The surface we are looking at is a patch of short strands and loops on a PKD domain-containing protein from Tetrasphaera jenkinsii. It offers prolines, leucines and tyrosines to pack against, along with positively charged lysine and arginine side chains, and a 91-residue minibinder covers it mainly with its own strands.

Here is the target: MAMITDAFHKTPLAAPQLTMQPPGGKTLVTLPNFFQVSWPDRGVLPGELDTLSAADWFGMNITLKPELNSITYSFGDGSTVGPTLNLGGPYPSGDITKTFDEAGEFQVSADAVYTGWVSIDGSEWIEIPGTVAIAGTPERVSVKTARNSLYLS

And here is the starting binder: MEIEVIVMMAQGNAQVQFWSEDESDAALFNADEVGDKVILEVDGVKITVEKKEDGLEIIFIDKNGNEVTLIIKEEGDEYQEFDIKVTLPDN

Co-folded model of the target and the binder:
């Protein structure tokens, strides 16, 4: 099990990609922003089977199955959402939202925690002890104060 | 001069940010919080936003009376976003 745990920890697990709406990396104080996690075209995705080379494993067929345990959203102002399995959604009904209270420059990110399962030579799935934390790429968000002057004629 | 217009539309809802070119001034239209027609101002430009059944009509009038009309059509219920730069003559 120790060798398998090490192999799982070395698996190139997919890092979550975070998208904000509105687009363009800028927003306003008081505006609720909507966040959504997607997965890149690289790395081993949640639930994707990763079969290791039998030559590296004494002729054994080792298959790993990563499982997403949680996402934690960080908004750069010290606030977070999670751990959660909620991957968010688009405007206007997405569940992962953030409204900034002050103008500034913030880095927003989503970080994943994976658990894993292993099958050895076609065995039943065995839970791999422990977790692997995979950080998502931070995105910069510029927050400005709006002057919302309303003139009715 | 230039005003950047950032639009989100989905499911009959609309949200529009208006930004001055140097980003020193901004205004927000949110159909959920204001009525169907509002008047905003960014960098001396009067901006009239009217939410219509099939989209938005936005009229920009600068200090000299120059007018630009931006019409944004809503296509179904799917999420749509736009990042549009509207150019008005300098003062």
């Amino acid at each position: 099990m120790a060798m398998i745990t090490d192999a799982f920890h070395k698996t190139p697990l997919a890092a979550p990609q975070l998208t904000m709406q509105p687009p363009g990396g800028k927003t306003l104080v008081t505006l609720p922003n909507f966040f959504q996690v997607s997965w890149p075209d690289r790395g081993v995705l949640p639930g994707e089977l990763d079969t290791l080379s039998a030559a590296d494993w004494f002729g054994m067929n080792i298959t790993l199955k990563p499982e997403l345990n949680s996402i934690t959203y960080s908004f750069g102002d010290g606030s977070t959402v999670g751990p959660t399995l909620n991957l968010g959604g688009p405007y206007p009904s997405g569940d992962i939202t953030k409204t900034f209270d002050e103008a500034g420059e913030f880095q927003v990110s989503a970080d994943a925690v994976y658990t894993g399962w292993v099958s050895i030579d076609g065995s039943e799935w065995i839970e791999i002890p422990g977790t692997v934390a995979i950080a998502g790429t931070p995105e910069r968000v510029s927050v400005k104060t709006a002057r919302n002057s309303l003139y009715l004629s | 001069m230039e005003i950047e217009v950032i639009v989100m539309m989905a499911q009959g809802n609309a949200q529009v940010q208006f930004w001055s070119e140097d980003e020193s001034d901004a205004a927000l239209f949110n159909a959920d919080e204001v009525g169907d027609k509002v008047i905003l101002e960014v960098d001396g430009v009067k901006i009239t936003v009217e939410k219509k059944e099939d989209g938005l009509e936005i009229i920009f009038i600068d200090k000299n009376g120059n007018e630009v009309t931006l019409i944004i059509k809503e296509e179904g219920d799917e999420y749509q976003e736009f990042d549009i730069k509207v150019t008005l003559p300098d003062n």

All the structures and outcomes we discuss come from computation, and none has been measured at the bench. Each design is made from the best one so far, which I call the current lead.

We begin with A26M+D36K. The binder's A26, in strand 3, rests against target A146 and forms a backbone hydrogen bond with R147, while D36, in strand 4, has no steady partner. The modelled interface improves. M26 reaches target L28 as well as A146, K36 makes no lasting contact, and binder E23 gains a salt bridge to target K144. The longer methionine may cover more hydrophobic surface, but we cannot credit either mutation alone. Both go forward.

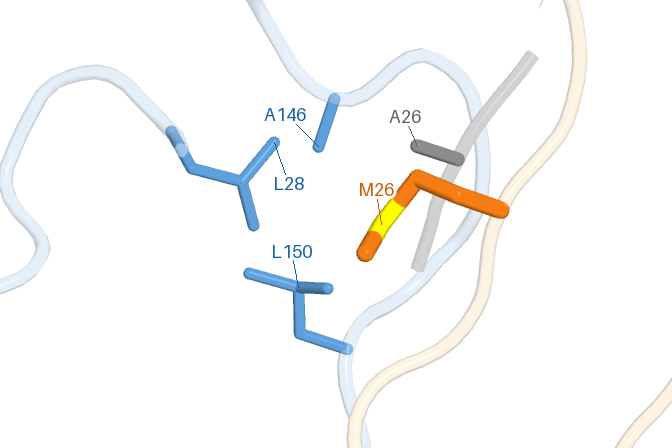
A26M beside target L28, A146 and L150, with the old side chain in gray, the new one in orange and target residues in blue. In every panel, a dashed line is a polar contact in that particular model; the discussion ignores those that don't recur across predictions.

Now consider E23L+K36Y. The binder's loop residue E23 forms salt bridges with target K26 and K144, and its K36 has no stable contact. This design is a poorer predicted binder. It has no reliable placement on the target, so we cannot read new contacts. Losing the acid that pairs with the lysines is a plausible cause, though the tyrosine may contribute.

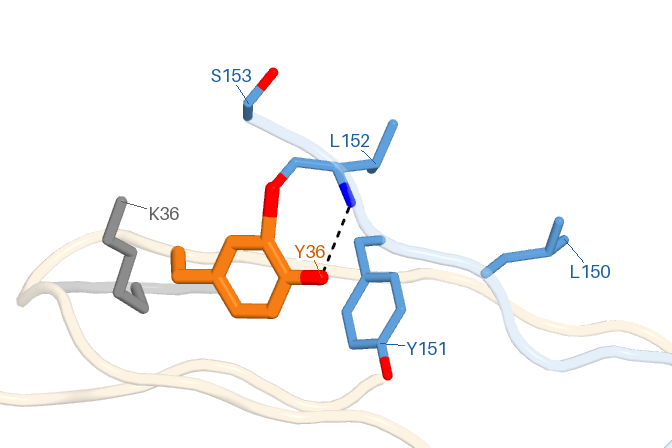
K36Y with target L150, Y151, L152 and S153.

D25N+L28I changes strand 3, where binder D25 hydrogen-bonds to target N148 and binder L28 just grazes target L31. The modelled interface is essentially unchanged, and the current lead stays. I28 now sits against target L31, while N25 only brushes target R147, so a small packing gain may offset a lost hydrogen bond.

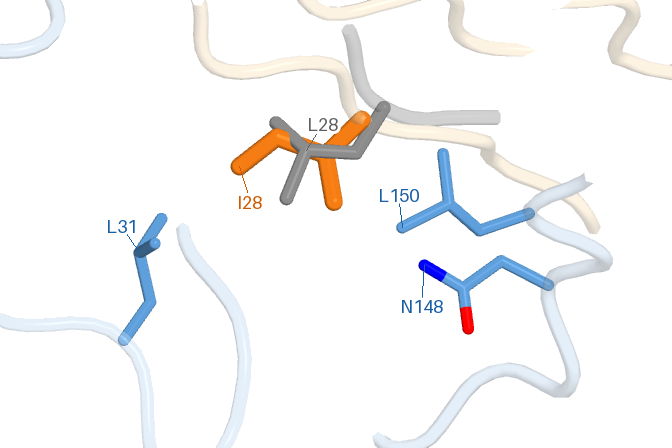
L28I with target L31, N148 and L150.

With A14W, a small strand 2 residue in light contact with target Y91 becomes a very large one. The modelled interface deteriorates. For all its size, the tryptophan still only skims Y91, and contacts gained elsewhere, with target T27, L150 and Y151, do not rescue the design. Perhaps this position cannot direct extra bulk anywhere useful.

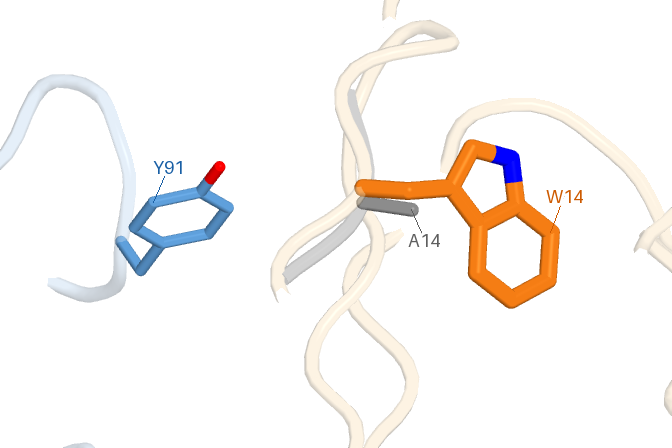
A14W beside target Y91.

A10G removes a methyl group in strand 1 that lies against that same target Y91. Here we get a better predicted binder. The glycine makes only glancing contact with target Y91 and P92, but its neighbour, binder Q11, now settles onto P92. A smaller, more flexible residue may let the adjoining loop fit the surface. G10 joins the current lead.

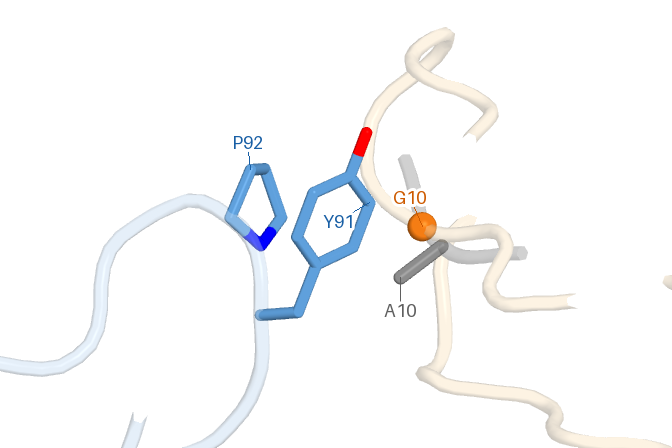
A10G with target Y91 and P92.

S24Q+Y79L alters two binder loops. S24 lightly touches target R147, and Y79 lies against target Q21, P90 and Y91. The modelled interface deteriorates sharply. Q24 merely brushes target K144 and R147, and L79 keeps Q21 and Y91 but loses P90. The salt bridge from binder E23 to K144 also goes. Leucine may be too short to replace tyrosine, though this pair cannot isolate that effect.

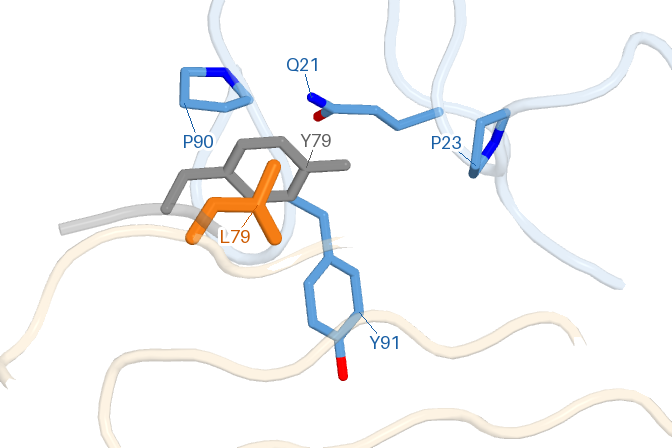
Y79L with target Q21, P23, P90 and Y91.

Take A14L+Y79F. Binder A14 hydrogen-bonds through its backbone to target Y91, and Y79 has the partners we just saw. The result is a far poorer predicted binder. Both new residues keep the old contacts, although elsewhere binder Q11 loses a hydrogen bond to target S93, among other rearrangements. The local contacts do not tell us which mutation is responsible.

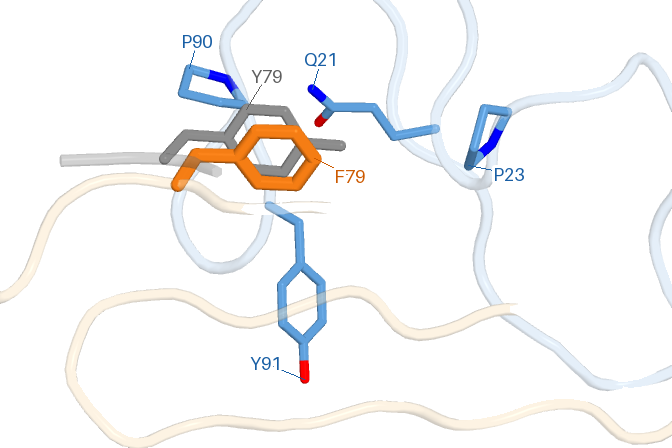
Y79F, from A14L+Y79F, with target Q21, P23, P90 and Y91.

What about Y79F alone? It removes just the hydroxyl from the ring that meets target Q21, P90 and Y91. The modelled interface deteriorates severely, even though phenylalanine retains all those partners. So this mutation is enough to account for the previous result. The hydroxyl may support a polar interaction or the shape of the binder's loop, but the contacts do not show why it matters.

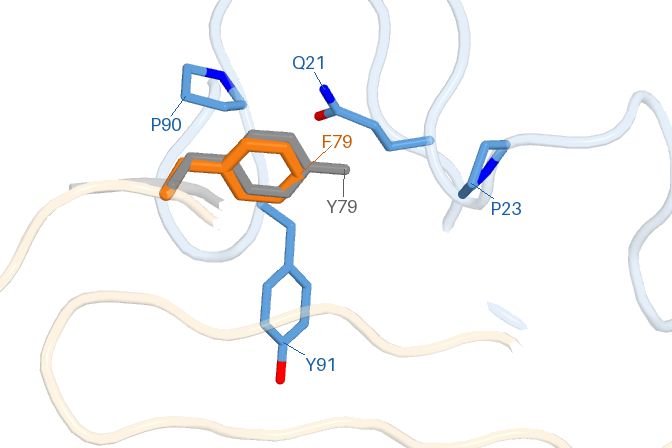
Y79F alone, with target Q21, P23, P90 and Y91.

In L28F+E81Y, we replace binder L28, which grazes the target's own L28 and L31, and binder E81, in strand 8, which leans on target P23. This is a better predicted binder. F28 lies against target L28, L31 and A146, and Y81 covers target P22 as well as P23. The binder shifts, and its Q15 gains a hydrogen bond to the backbone of target P32, while some other contacts lapse. Aromatic rings suit leucine and proline surfaces, so either mutation could be helping. Both enter the current lead.

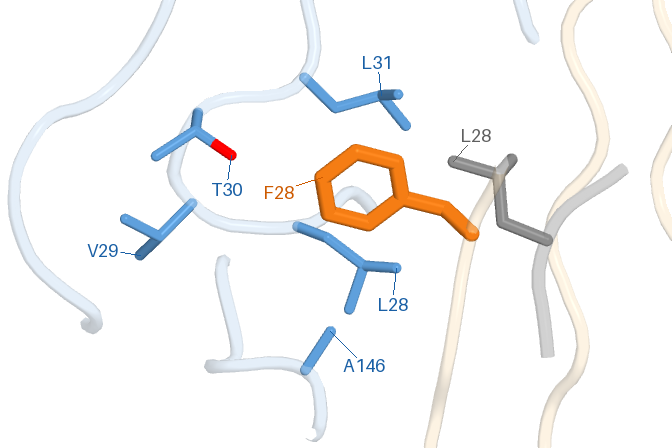
Binder mutation L28F with target L28, V29, T30, L31 and A146.

W19L+M26A shortens two binder side chains. W19, in strand 2, spans target K26, T27, L28 and K144, while M26 touches target L28, K144 and A146 and pairs its backbone with R147. The modelled interface deteriorates. L19 has no consistent contact with the target, whereas A26 keeps target L28 and the backbone bond. The likely cost is the broad tryptophan ring, whose reach leucine cannot match.

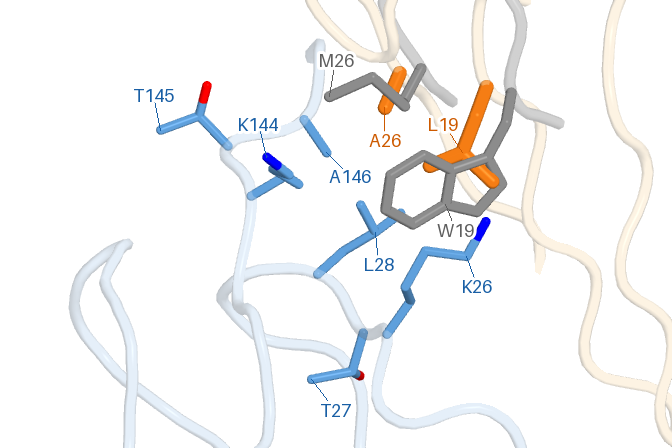
W19L+M26A with target K26, T27, L28, K144, T145 and A146.

M26A+F28E trims the same methionine and puts an acid where binder F28 meets target L28, L31 and A146. Predicted binding is about the same, so we keep the current lead. A26 now touches target L31, and E28 lies against L31 and P32. Binder S24 takes up contact with target L28 and the backbone of R147, and binder E23 trades its salt bridge with target K26 for one with R147. This rearrangement may compensate, and it suggests that the ring at position 28 is not essential.

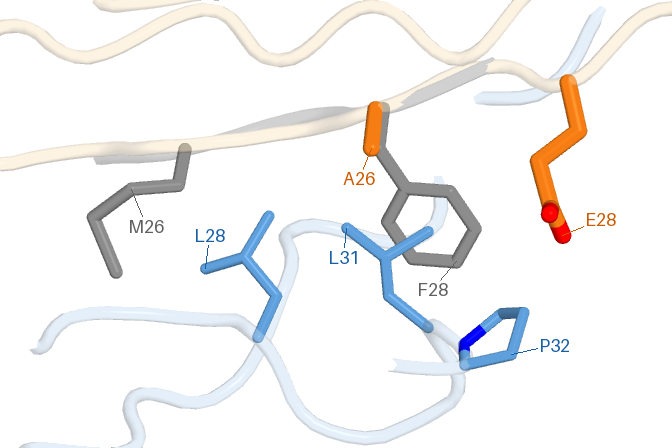
M26A+F28E with target L28, L31 and P32, the old binder overlaid on the new pose.

E33D+E78D shortens two acidic residues in binder loops, neither in steady contact with the target. We get a much poorer predicted binder. The aspartates make no steady contact either, but binder E23 loses its salt bridge to target K26 and its backbone hydrogen bond to K144, while binder S24 and D25 gain contacts. An indirect effect on loop shape is possible, as nothing at the mutated sites explains the drop.

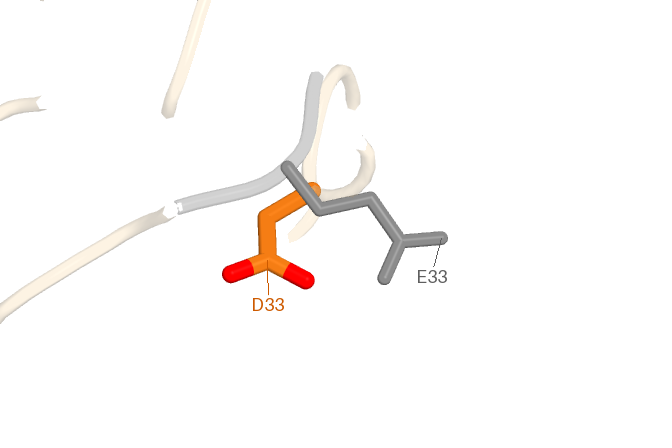
E33D, with no target residue near enough to be drawn.

Now we look at M26A by itself, cutting back the side chain that touches target L28, K144 and A146. The modelled interface holds steady, and the current lead keeps M26. Alanine preserves the contact with target L28 and the backbone bond to R147, which may be all this position needs here. That points to W19L as the costly half of W19L+M26A, and cautions us against crediting methionine alone for the gain with A26M+D36K.

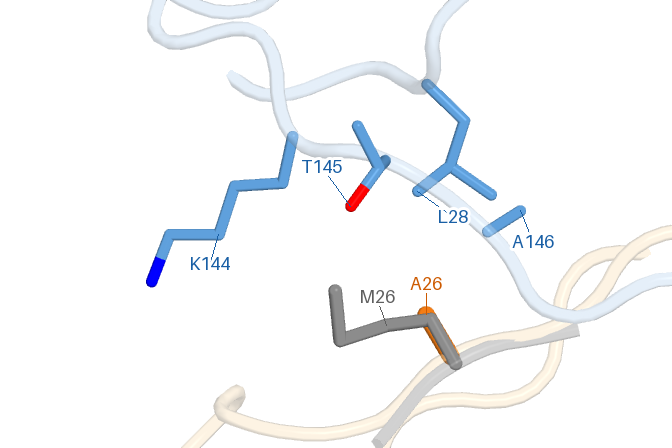
M26A with target L28, K144, T145 and A146.

N64D+Y79F changes binder N64, a loop residue without a steady target partner, and the tyrosine on target Q21, P90 and Y91. The modelled interface deteriorates greatly. D64 finds no partner and F79 keeps the ring contacts, but the binder shifts, and its strand 4 loses packing against target Y151 and a backbone bond to L150. Given what Y79F does alone, the missing hydroxyl is the likelier cause.

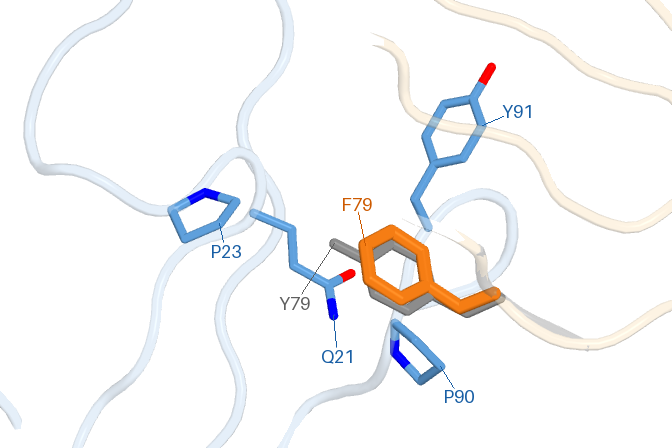
Y79F, from N64D+Y79F, with target Q21, P23, P90 and Y91.

In Q15Y+M26S, we replace binder Q15, a strand 2 residue that touches target L31 and Y91 and hydrogen-bonds with P32 and Y91, along with M26, which meets target L28, K144, A146 and R147. The design is a far poorer predicted binder, with no dependable pose from which to read contacts. Since position 26 tolerates alanine, I suspect the tyrosine, which may crowd the interface and give up glutamine's bond to the P32 backbone. Serine is not tested alone, however.

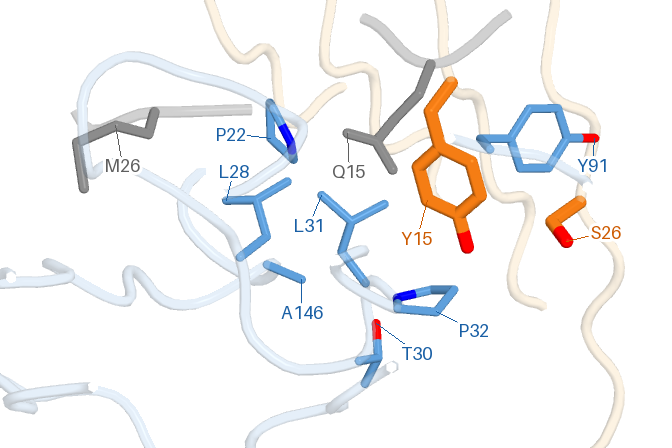
Q15Y+M26S with target P22, L28, T30, L31, P32, Y91 and A146.

The best design overall therefore carries A10G+A26M+L28F+D36K+E81Y. It is a far better predicted binder than the starting design, and its interface is modelled with confidence.

Here is its sequence: MEIEVIVMMGQGNAQVQFWSEDESDMAFFNADEVGKKVILEVDGVKITVEKKEDGLEIIFIDKNGNEVTLIIKEEGDEYQYFDIKVTLPDN

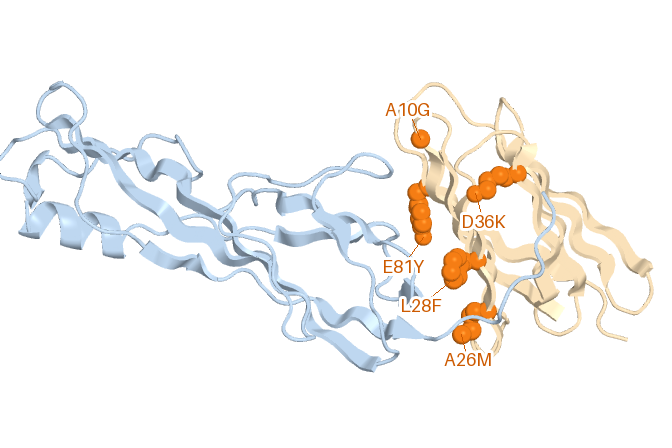
The whole final complex, with the target in pale blue, the binder in pale orange and side chains that differ from the start as orange spheres.

So what does this target want from a binder? The predictions favor aromatic side chains over its prolines and leucines. The clearest case is tyrosine, hydroxyl included, at binder position 79, against target Q21, P90 and Y91. Paired mutations also support tryptophan at 19, across target K26, T27, L28 and K144, and the combination of phenylalanine at 28 with tyrosine at 81, the latter over target P22 and P23.

Among polar residues, the predictions appear to favor glutamine at binder position 15, bonded to the backbone of target P32, and an acid at 23, facing target K26 and K144. In the final model, binder E4 and D25 add salt bridges to target K26 and R147 respectively, and binder strands 3 and 4 make backbone hydrogen bonds with target R147, L150 and L152.

Near target Y91, small binder residues are favored, glycine at 10 and alanine at 14, while positions 26 and 28 are more forgiving. The predictions argue against phenylalanine at 79 and tryptophan at 14, and, less directly, against leucine at 19, 23 or 79 and tyrosine at 15. They also argue against shortening the binder's glutamates at 33 and 78 together, even though neither makes steady contact with the target.